# A nanobody against a Halopelagius DUF7344 protein

The target is a DUF7344 domain-containing protein from Halopelagius, possibly just one domain of it. The binding site combines loops near the N-terminus with an acid-rich surface of helices, strands and loops.

Target sequence: MAVKQDGASSDRPLRNYLAVLEDEHRRAVVRVLAEEDASVSLSILAERVAVEAGNASFDAPTPSELERLKIKLHHAHLPKLDEAGVLDYSPEARLAVPTDETDSAQRAAETLIDA

Starting nanobody: EVQLVESGGGLVQPGGSLRLSCAASGRTISTFGMAWFRQAPGQEREFVAGISWNGATILYADSVRGRFTNSRDNSKNTLYLQMNSLRAEDTAVYYCAAKESKRVLSHHSLDRVDYWGQGTLVTVSS

Computed backbone of the complex, before any changes:
């Protein structure tokens, strides 16, 4: 049988989300996913992140703004969040899934905003 | 206070099928995200499949997607893994994992698992 984790308290600190959550769009992704029970498509996520990040007026983002955001989410932001353990992103399926760490990451993001 | 006991492992030919069960006792698993991990000799324990508390969200490792089906029956306090089209590289000890969370577990959950089973051996050999 494989050896279980040892030194759990010293080896299991809260994840350090500071680096991955410095970016406003990555914080918005986490906020959106923390409210979801299931997966969110890249297209829907981009729309909601554009609103959450506050880059647009009261109007919906333009198609050009959405396309640029989708590109950044797909190639940079979602892979970085996945690598940090905050969510699961399938580049093939273009789906982001909240996981067991997503809620902790949202709490950390709220602290950065309040600071 | 959760005990997890896997069963259903054994020897099977390539292309064959097995169904693993993970019976939980002590507490209901209805508030737990659950997962299967596996470990081949000389390898690190790796994620196979995860399932959220109510079964609505399921994740699979790329190596098993389309061949394995992860499911749960909370009324029987049991997690299942249906393994089809088995390959030699599926040979491993399979472990049931539970974390007290409504969220689905993923490959990042390895060091966050609350409860592990003792494992069941699956050998795929001609």
């Amino acid at each position: 049988m494989a050896v279980k984790q040892d030194g759990a308290s010293s080896d299991r600190p809260l994840r350090n989300y500071l680096a991955v959550l410095e970016d406003e769009h990555r914080r918005a992704v986490v906020r959106v996913l923390a409210e979801e029970d299931a997966s969110v498509s890249l297209s829907i996520l981009a729309e909601r992140v554009a609103v959450e990040a506050g880059n647009a007026s009261f109007d919906a983002p333009t198609p050009s703004e959405l396309e640029r955001l989708k590109i950044k989410l797909h190639h940079a932001h979602l892979p970085k969040l996945d690598e940090a353990g905050v969510l699961d992103y399938s580049p093939e399926a273009r789906l982001a899934v909240p996981t067991d760490e997503t809620d902790s990451a949202q709490r950390a993001a709220e602290t950065l905003i309040d600071a | 206070e959760v005990q997890l006991v896997e069963s259903g492992g054994g020897l099977v030919q390539p292309g064959g099928s097995l169904r693993l069960s993970c019976a939980a006792s002590g507490r209901t698993i209805s508030t737990f995200g659950m997962a299967w991990f596996r470990q081949a000799p000389g390898q690190e324990r790796e994620f196979v499949a995860g399932i959220s508390w109510n079964g609505a969200t399921i994740l699979y490792a790329d190596s098993v997607r389309g061949r394995f089906t992860n499911s749960r029956d909370n009324s029987k306090n049991t997690l299942y893994l249906q393994m089809n089209s088995l390959r030699a590289e599926d040979t491993a000890v399979y472990y049931c994992a539970a974390k007290e969370s409504k969220r689905v577990l993923s490959h990042h959950s390895l060091d966050r698992v609350d409860y592990w089973g003792q494992g069941t051996l699956v050998t795929v050999s001609s």

All structures and binding effects here are computed predictions, not measurements. Numbering runs sequentially along each chain, rather than by an antibody scheme. Each variant is built on the running best, and its edits are dropped unless it takes over that role.

## CDR3 and the acidic surface

In this binder, V to D at position 104 is predicted to reduce binding sharply. The valine packs against target T99 and makes a backbone-to-backbone hydrogen bond with target D100. The aspartate variant cannot be placed reliably, perhaps because it brings negative charge to an already acidic loop.

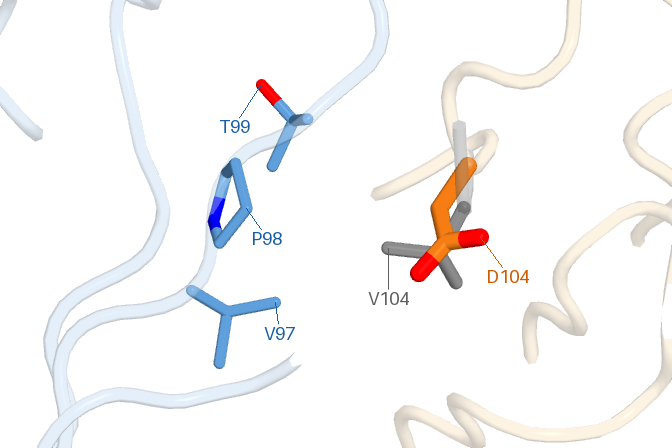
V to D at binder position 104, overlaid on the earlier pose near target V97, P98 and T99, with the old side chain gray, the new one orange and target residues blue. In every panel, a dashed line is a polar contact in that particular model; a bond that most other predictions lack is treated as absent in the text.

Following H to R at position 108 and D to N at position 111, the modeled complex shows greatly impaired binding. The histidine hydrogen-bonds with target R15 and D82 and rests on D82, E83 and G85, while the aspartate forms a salt bridge with target R15. Asparagine lacks the charge for that bridge, but with no dependable pose, neither edit can be singled out.

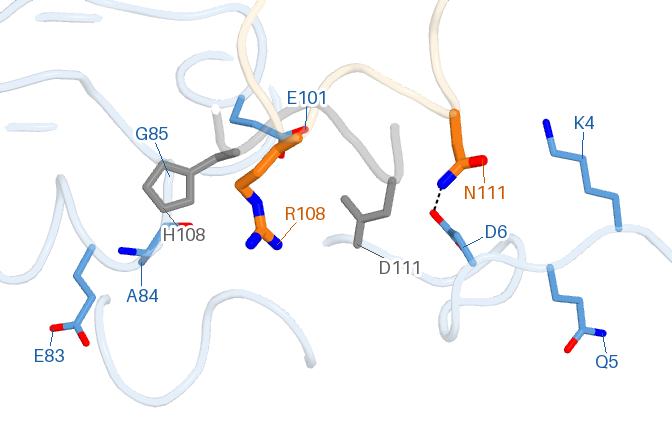
H to R at binder position 108 and D to N at 111, with target K4, Q5, D6, E83, A84, G85 and E101.

The status of H to Q at position 108 is lower predicted affinity than the running best. The binding pose is again uncertain. Glutamine can hydrogen-bond too, so the flat histidine ring may contribute a fit that polarity alone does not.

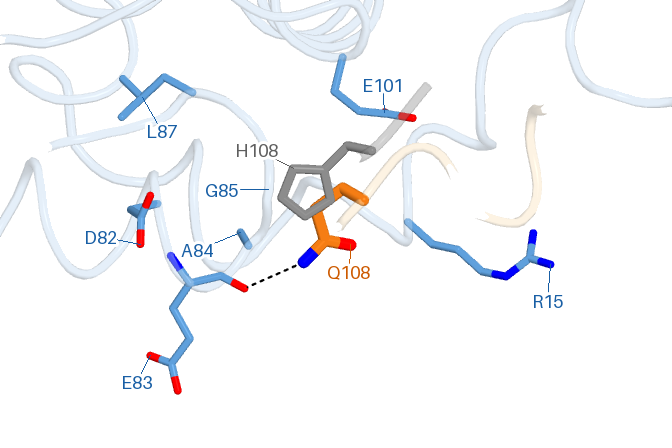
H to Q at binder position 108, with target R15, D82 to G85, L87 and E101.

## CDR2 and target D37

The binder bearing T to N at position 57 and E to D at position 100 is predicted to stick better than the running best, and replaces it. The threonine only grazes target D37, A38 and V97, whereas asparagine hydrogen-bonds to the D37 backbone and packs on V97. Neither acid at binder position 100 makes lasting contact, and elsewhere binder H108 and D111 lose their bonds to target R15. The amide's longer reach plausibly explains the gain, though the edits are not tested separately.

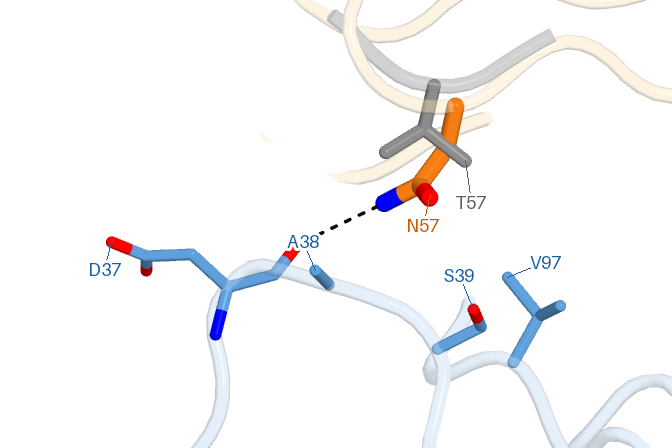
T to N at binder position 57, with target D37, A38, S39 and V97.

## CDR3 around target G85 and D100

Incorporating H to R at position 108, this time alone, is expected to reduce affinity. In the running best, the histidine hydrogen-bonds to the backbones of target D82 and G85. Arginine still touches G85 but loses both bonds, while its own backbone bonds to target R12 and binder L59 picks up target V97. Those additions apparently fail to make up for the histidine's fit.

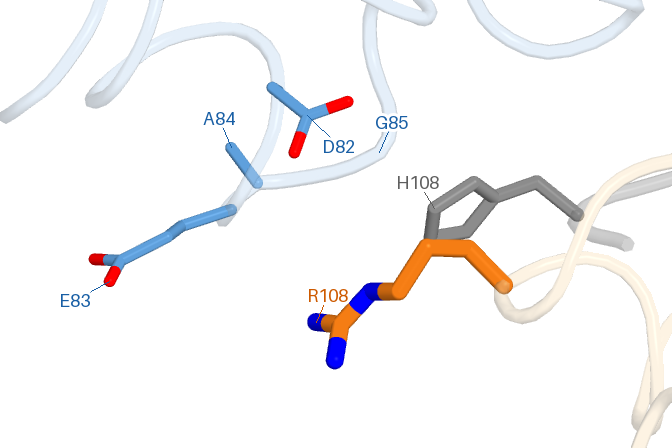
H to R at binder position 108, with target D82, E83, A84 and G85.

In this binder, K to R at position 99 leaves predicted binding about the same, so lysine stays. Both side chains pack against target D100 and form a salt bridge with it, suggesting that either positive group serves.

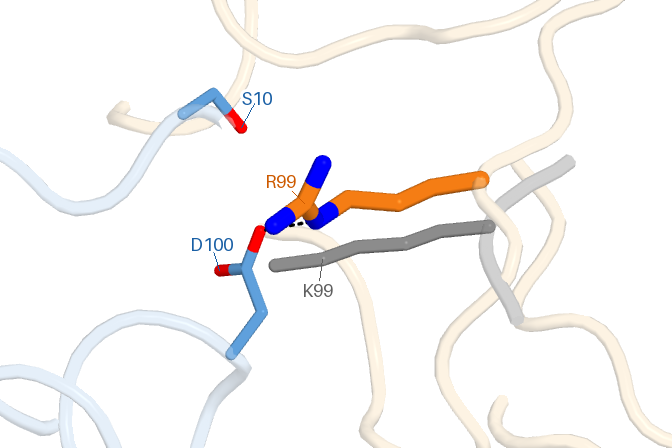
K to R at binder position 99, with target S10 and D100.

Following S to D at position 101, the complex shows improved predicted binding, and this variant becomes the running best. Serine just brushes target D100, while aspartate packs against it. The closer contact may help, but it does not readily explain why one acid is favored beside another.

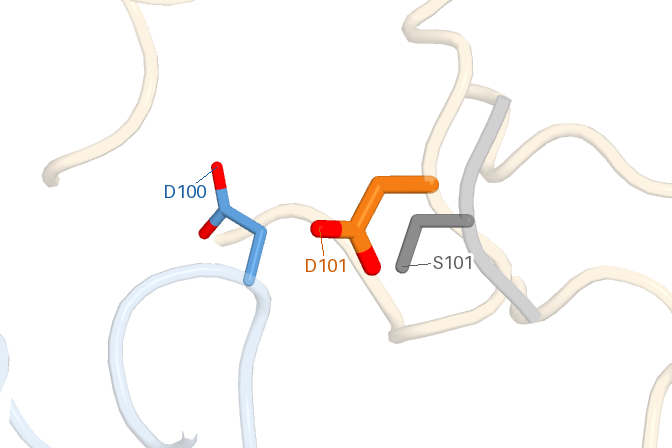
S to D at binder position 101, beside target D100.

## The middle of CDR3 and target T99

For V to I at position 104 with L to F at position 105, computed affinity falls far below the running best. The valine sits on target T99, its backbone bonded to target D100, and the leucine packs on D100. No reliable pose emerges for the variant. Both replacements are hydrophobic but larger, so crowding is one possible cause.

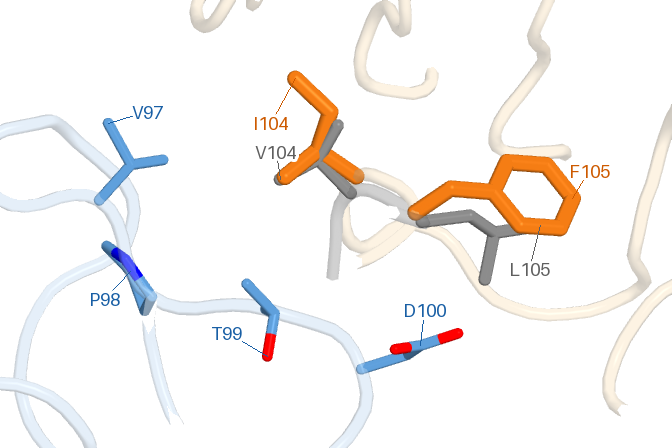
V to I at binder position 104 and L to F at 105, with target V97 to D100.

The binder bearing V to I at position 104 and D to N at position 111 is modeled to stick far worse than the running best, and its placement is unresolved. Binder D111 has no persistent target contact at this stage, which casts suspicion on isoleucine disturbing the backbone bond to target D100. However, both edits have appeared only in pairs, and D111 could matter indirectly.

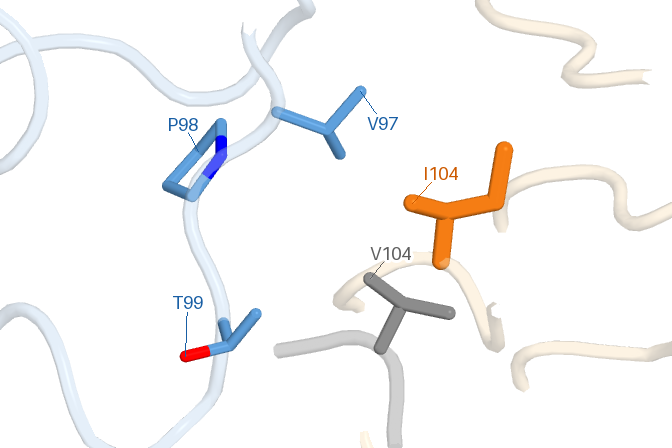
V to I at binder position 104, with target V97, P98 and T99.

Incorporating K to N at position 99 and L to K at position 105 is predicted to reduce affinity greatly. Both original residues pack on target D100, and the lysine also pairs with its charge. The variant has no trustworthy pose, so a positive charge at 105 seemingly cannot replace that arrangement, though either edit could be responsible.

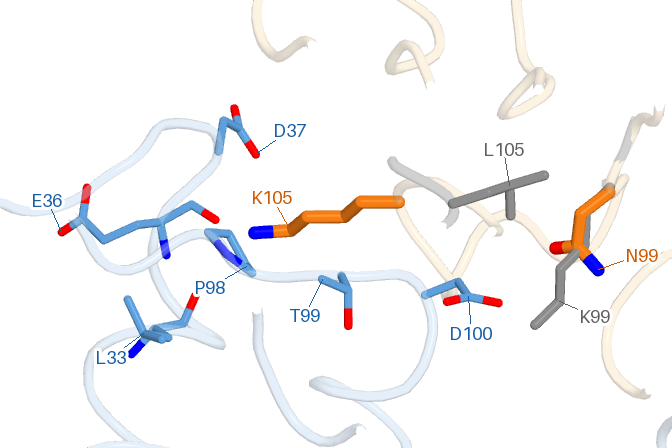
K to N at binder position 99 and L to K at 105, overlaid on the earlier pose with target L33, E36, D37 and P98 to D100.

In this binder, A to V at position 56 with S to T at position 106 boosts predicted binding, and both edits are carried forward. Alanine has no steady partner, but valine reaches target A38. Threonine turns serine's glancing contact into packing on target T99, although binder V104 stops packing there. These small, branched side chains may each fill a gap, but their contributions cannot be separated.

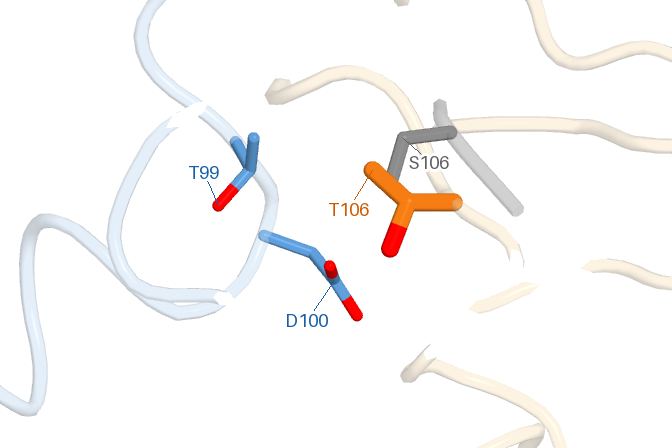
S to T at binder position 106, with target T99 and D100.

Following R to Y at position 103, the complex shows severely impaired predicted binding. The arginine hydrogen-bonds to the backbones of target A34 and E36, lies along target P98 to D100 and forms a salt bridge with target D103. Tyrosine offers neither the charge nor the multiple hydrogen-bond donors, which probably explains why no clear pose is found.

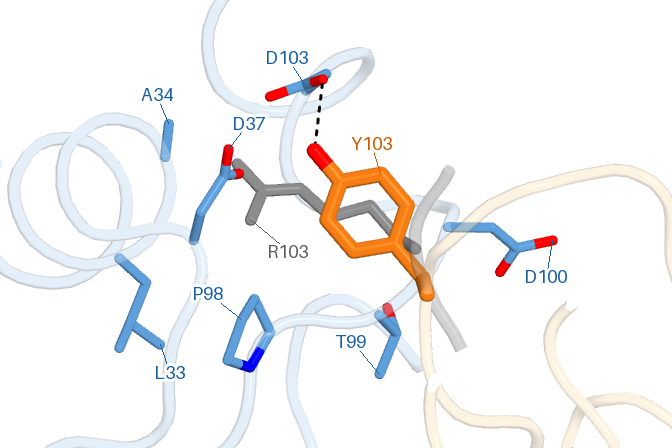
R to Y at binder position 103, with target L33, A34, D37, P98 to D100 and D103.

With T to K at position 106 and Y to D at position 115, predicted affinity is greatly diminished versus the running best. The threonine packs on target T99 and the tyrosine on target K4 and Q5, while the variant's pose is uncertain. A long lysine may not fit, or losing the aromatic ring may remove useful packing.

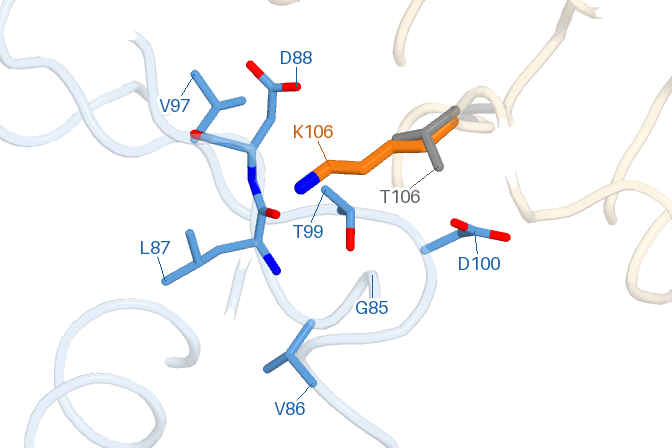
T to K at binder position 106, overlaid on the earlier pose with target G85 to D88, V97, T99 and D100.

The binder bearing D to P at position 101 is expected to stick much worse than the running best. The aspartate packs on target D100 despite lying near the like-charged target D103. Unlike serine and aspartate, proline restricts the backbone and lacks an amide hydrogen, so an altered loop shape could explain the absence of a settled pose.

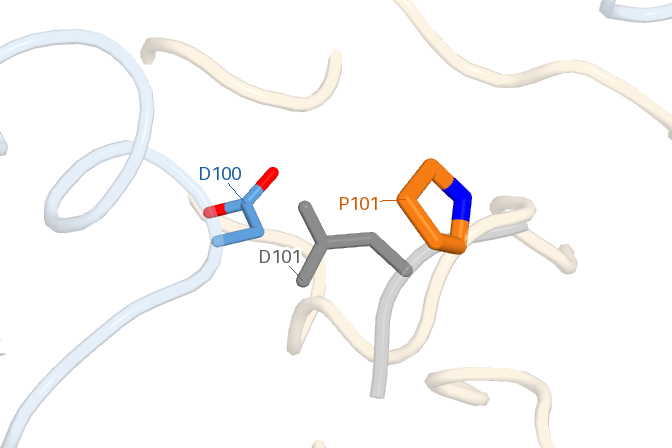
D to P at binder position 101, overlaid on the earlier pose beside target D100.

## The contacts at target E83 and A38

Incorporating H to K at position 108 is predicted to reduce affinity. The histidine now hydrogen-bonds to the backbones of target D82 and E83, and through its own backbone to target R15. Lysine packs along target E83 to G85 but retains only the E83 bond. Together with glutamine and arginine, this suggests that histidine's geometry matters more than added positive charge.

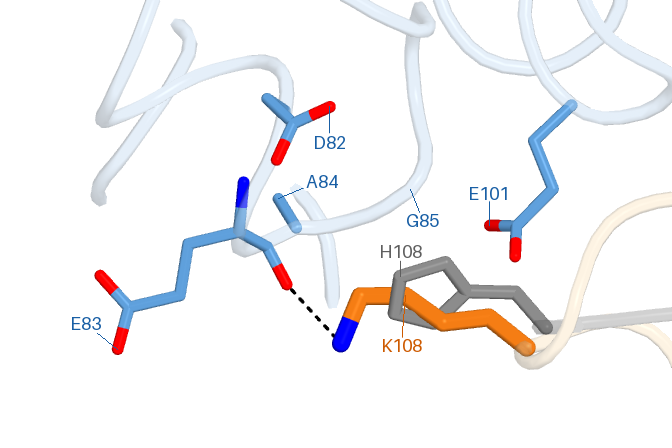
H to K at binder position 108, with target D82 to G85 and E101.

In this binder, V to T at position 56 with N to T at position 57 strongly reduces predicted binding. Position 56 loses its packing on target A38, and position 57 returns to a light touch without the bond to target D37. The pose shifts, bringing binder R112 against target S10 and D11. Losing both CDR2 contacts probably loosens this side of the interface.

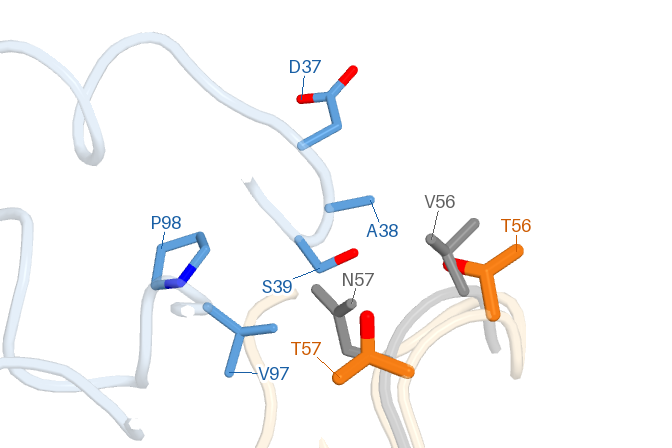
V to T at binder position 56 and N to T at 57, with target D37, A38, S39, V97 and P98.

## The whole interface

The best design overall carries A to V at position 56, T to N at 57, E to D at 100, S to D at 101 and S to T at 106. Its interface is modeled with confidence, and its predicted binding is far better than the starting nanobody's.

Final sequence: EVQLVESGGGLVQPGGSLRLSCAASGRTISTFGMAWFRQAPGQEREFVAGISWNGVNILYADSVRGRFTNSRDNSKNTLYLQMNSLRAEDTAVYYCAAKDDKRVLTHHSLDRVDYWGQGTLVTVSS

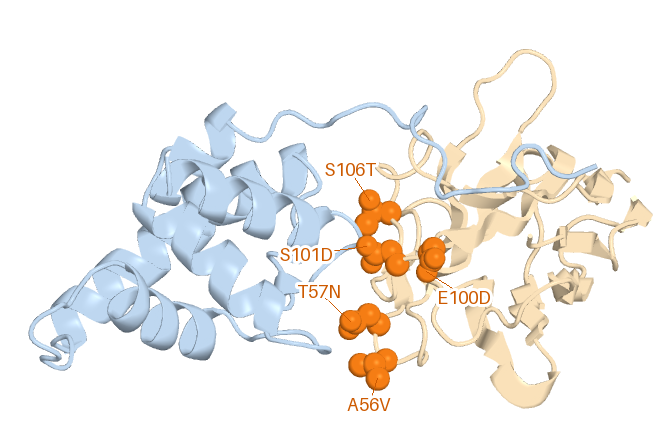
The final complex, with the target pale blue, the binder pale orange and side chains that differ from the start as orange spheres.

The predictions favor a CDR3 gathered around target T99 and D100. That means a positive side chain at binder position 99, aspartate at 101, arginine at 103 for its salt bridge and hydrogen bonds, and valine at 104. Histidine at 108 suits the backbone around target D82 and E83. With less certainty, since they change only in pairs, the models also favor V56 and N57 in CDR2 and retaining L105, T106, D111 and Y115 in CDR3.

They disfavor proline at 101, tyrosine at 103, aspartate and possibly isoleucine at 104, and glutamine, arginine or lysine at 108. Although the surface is acidic, close fit and well-placed hydrogen bonds appear to count for more than extra positive charge.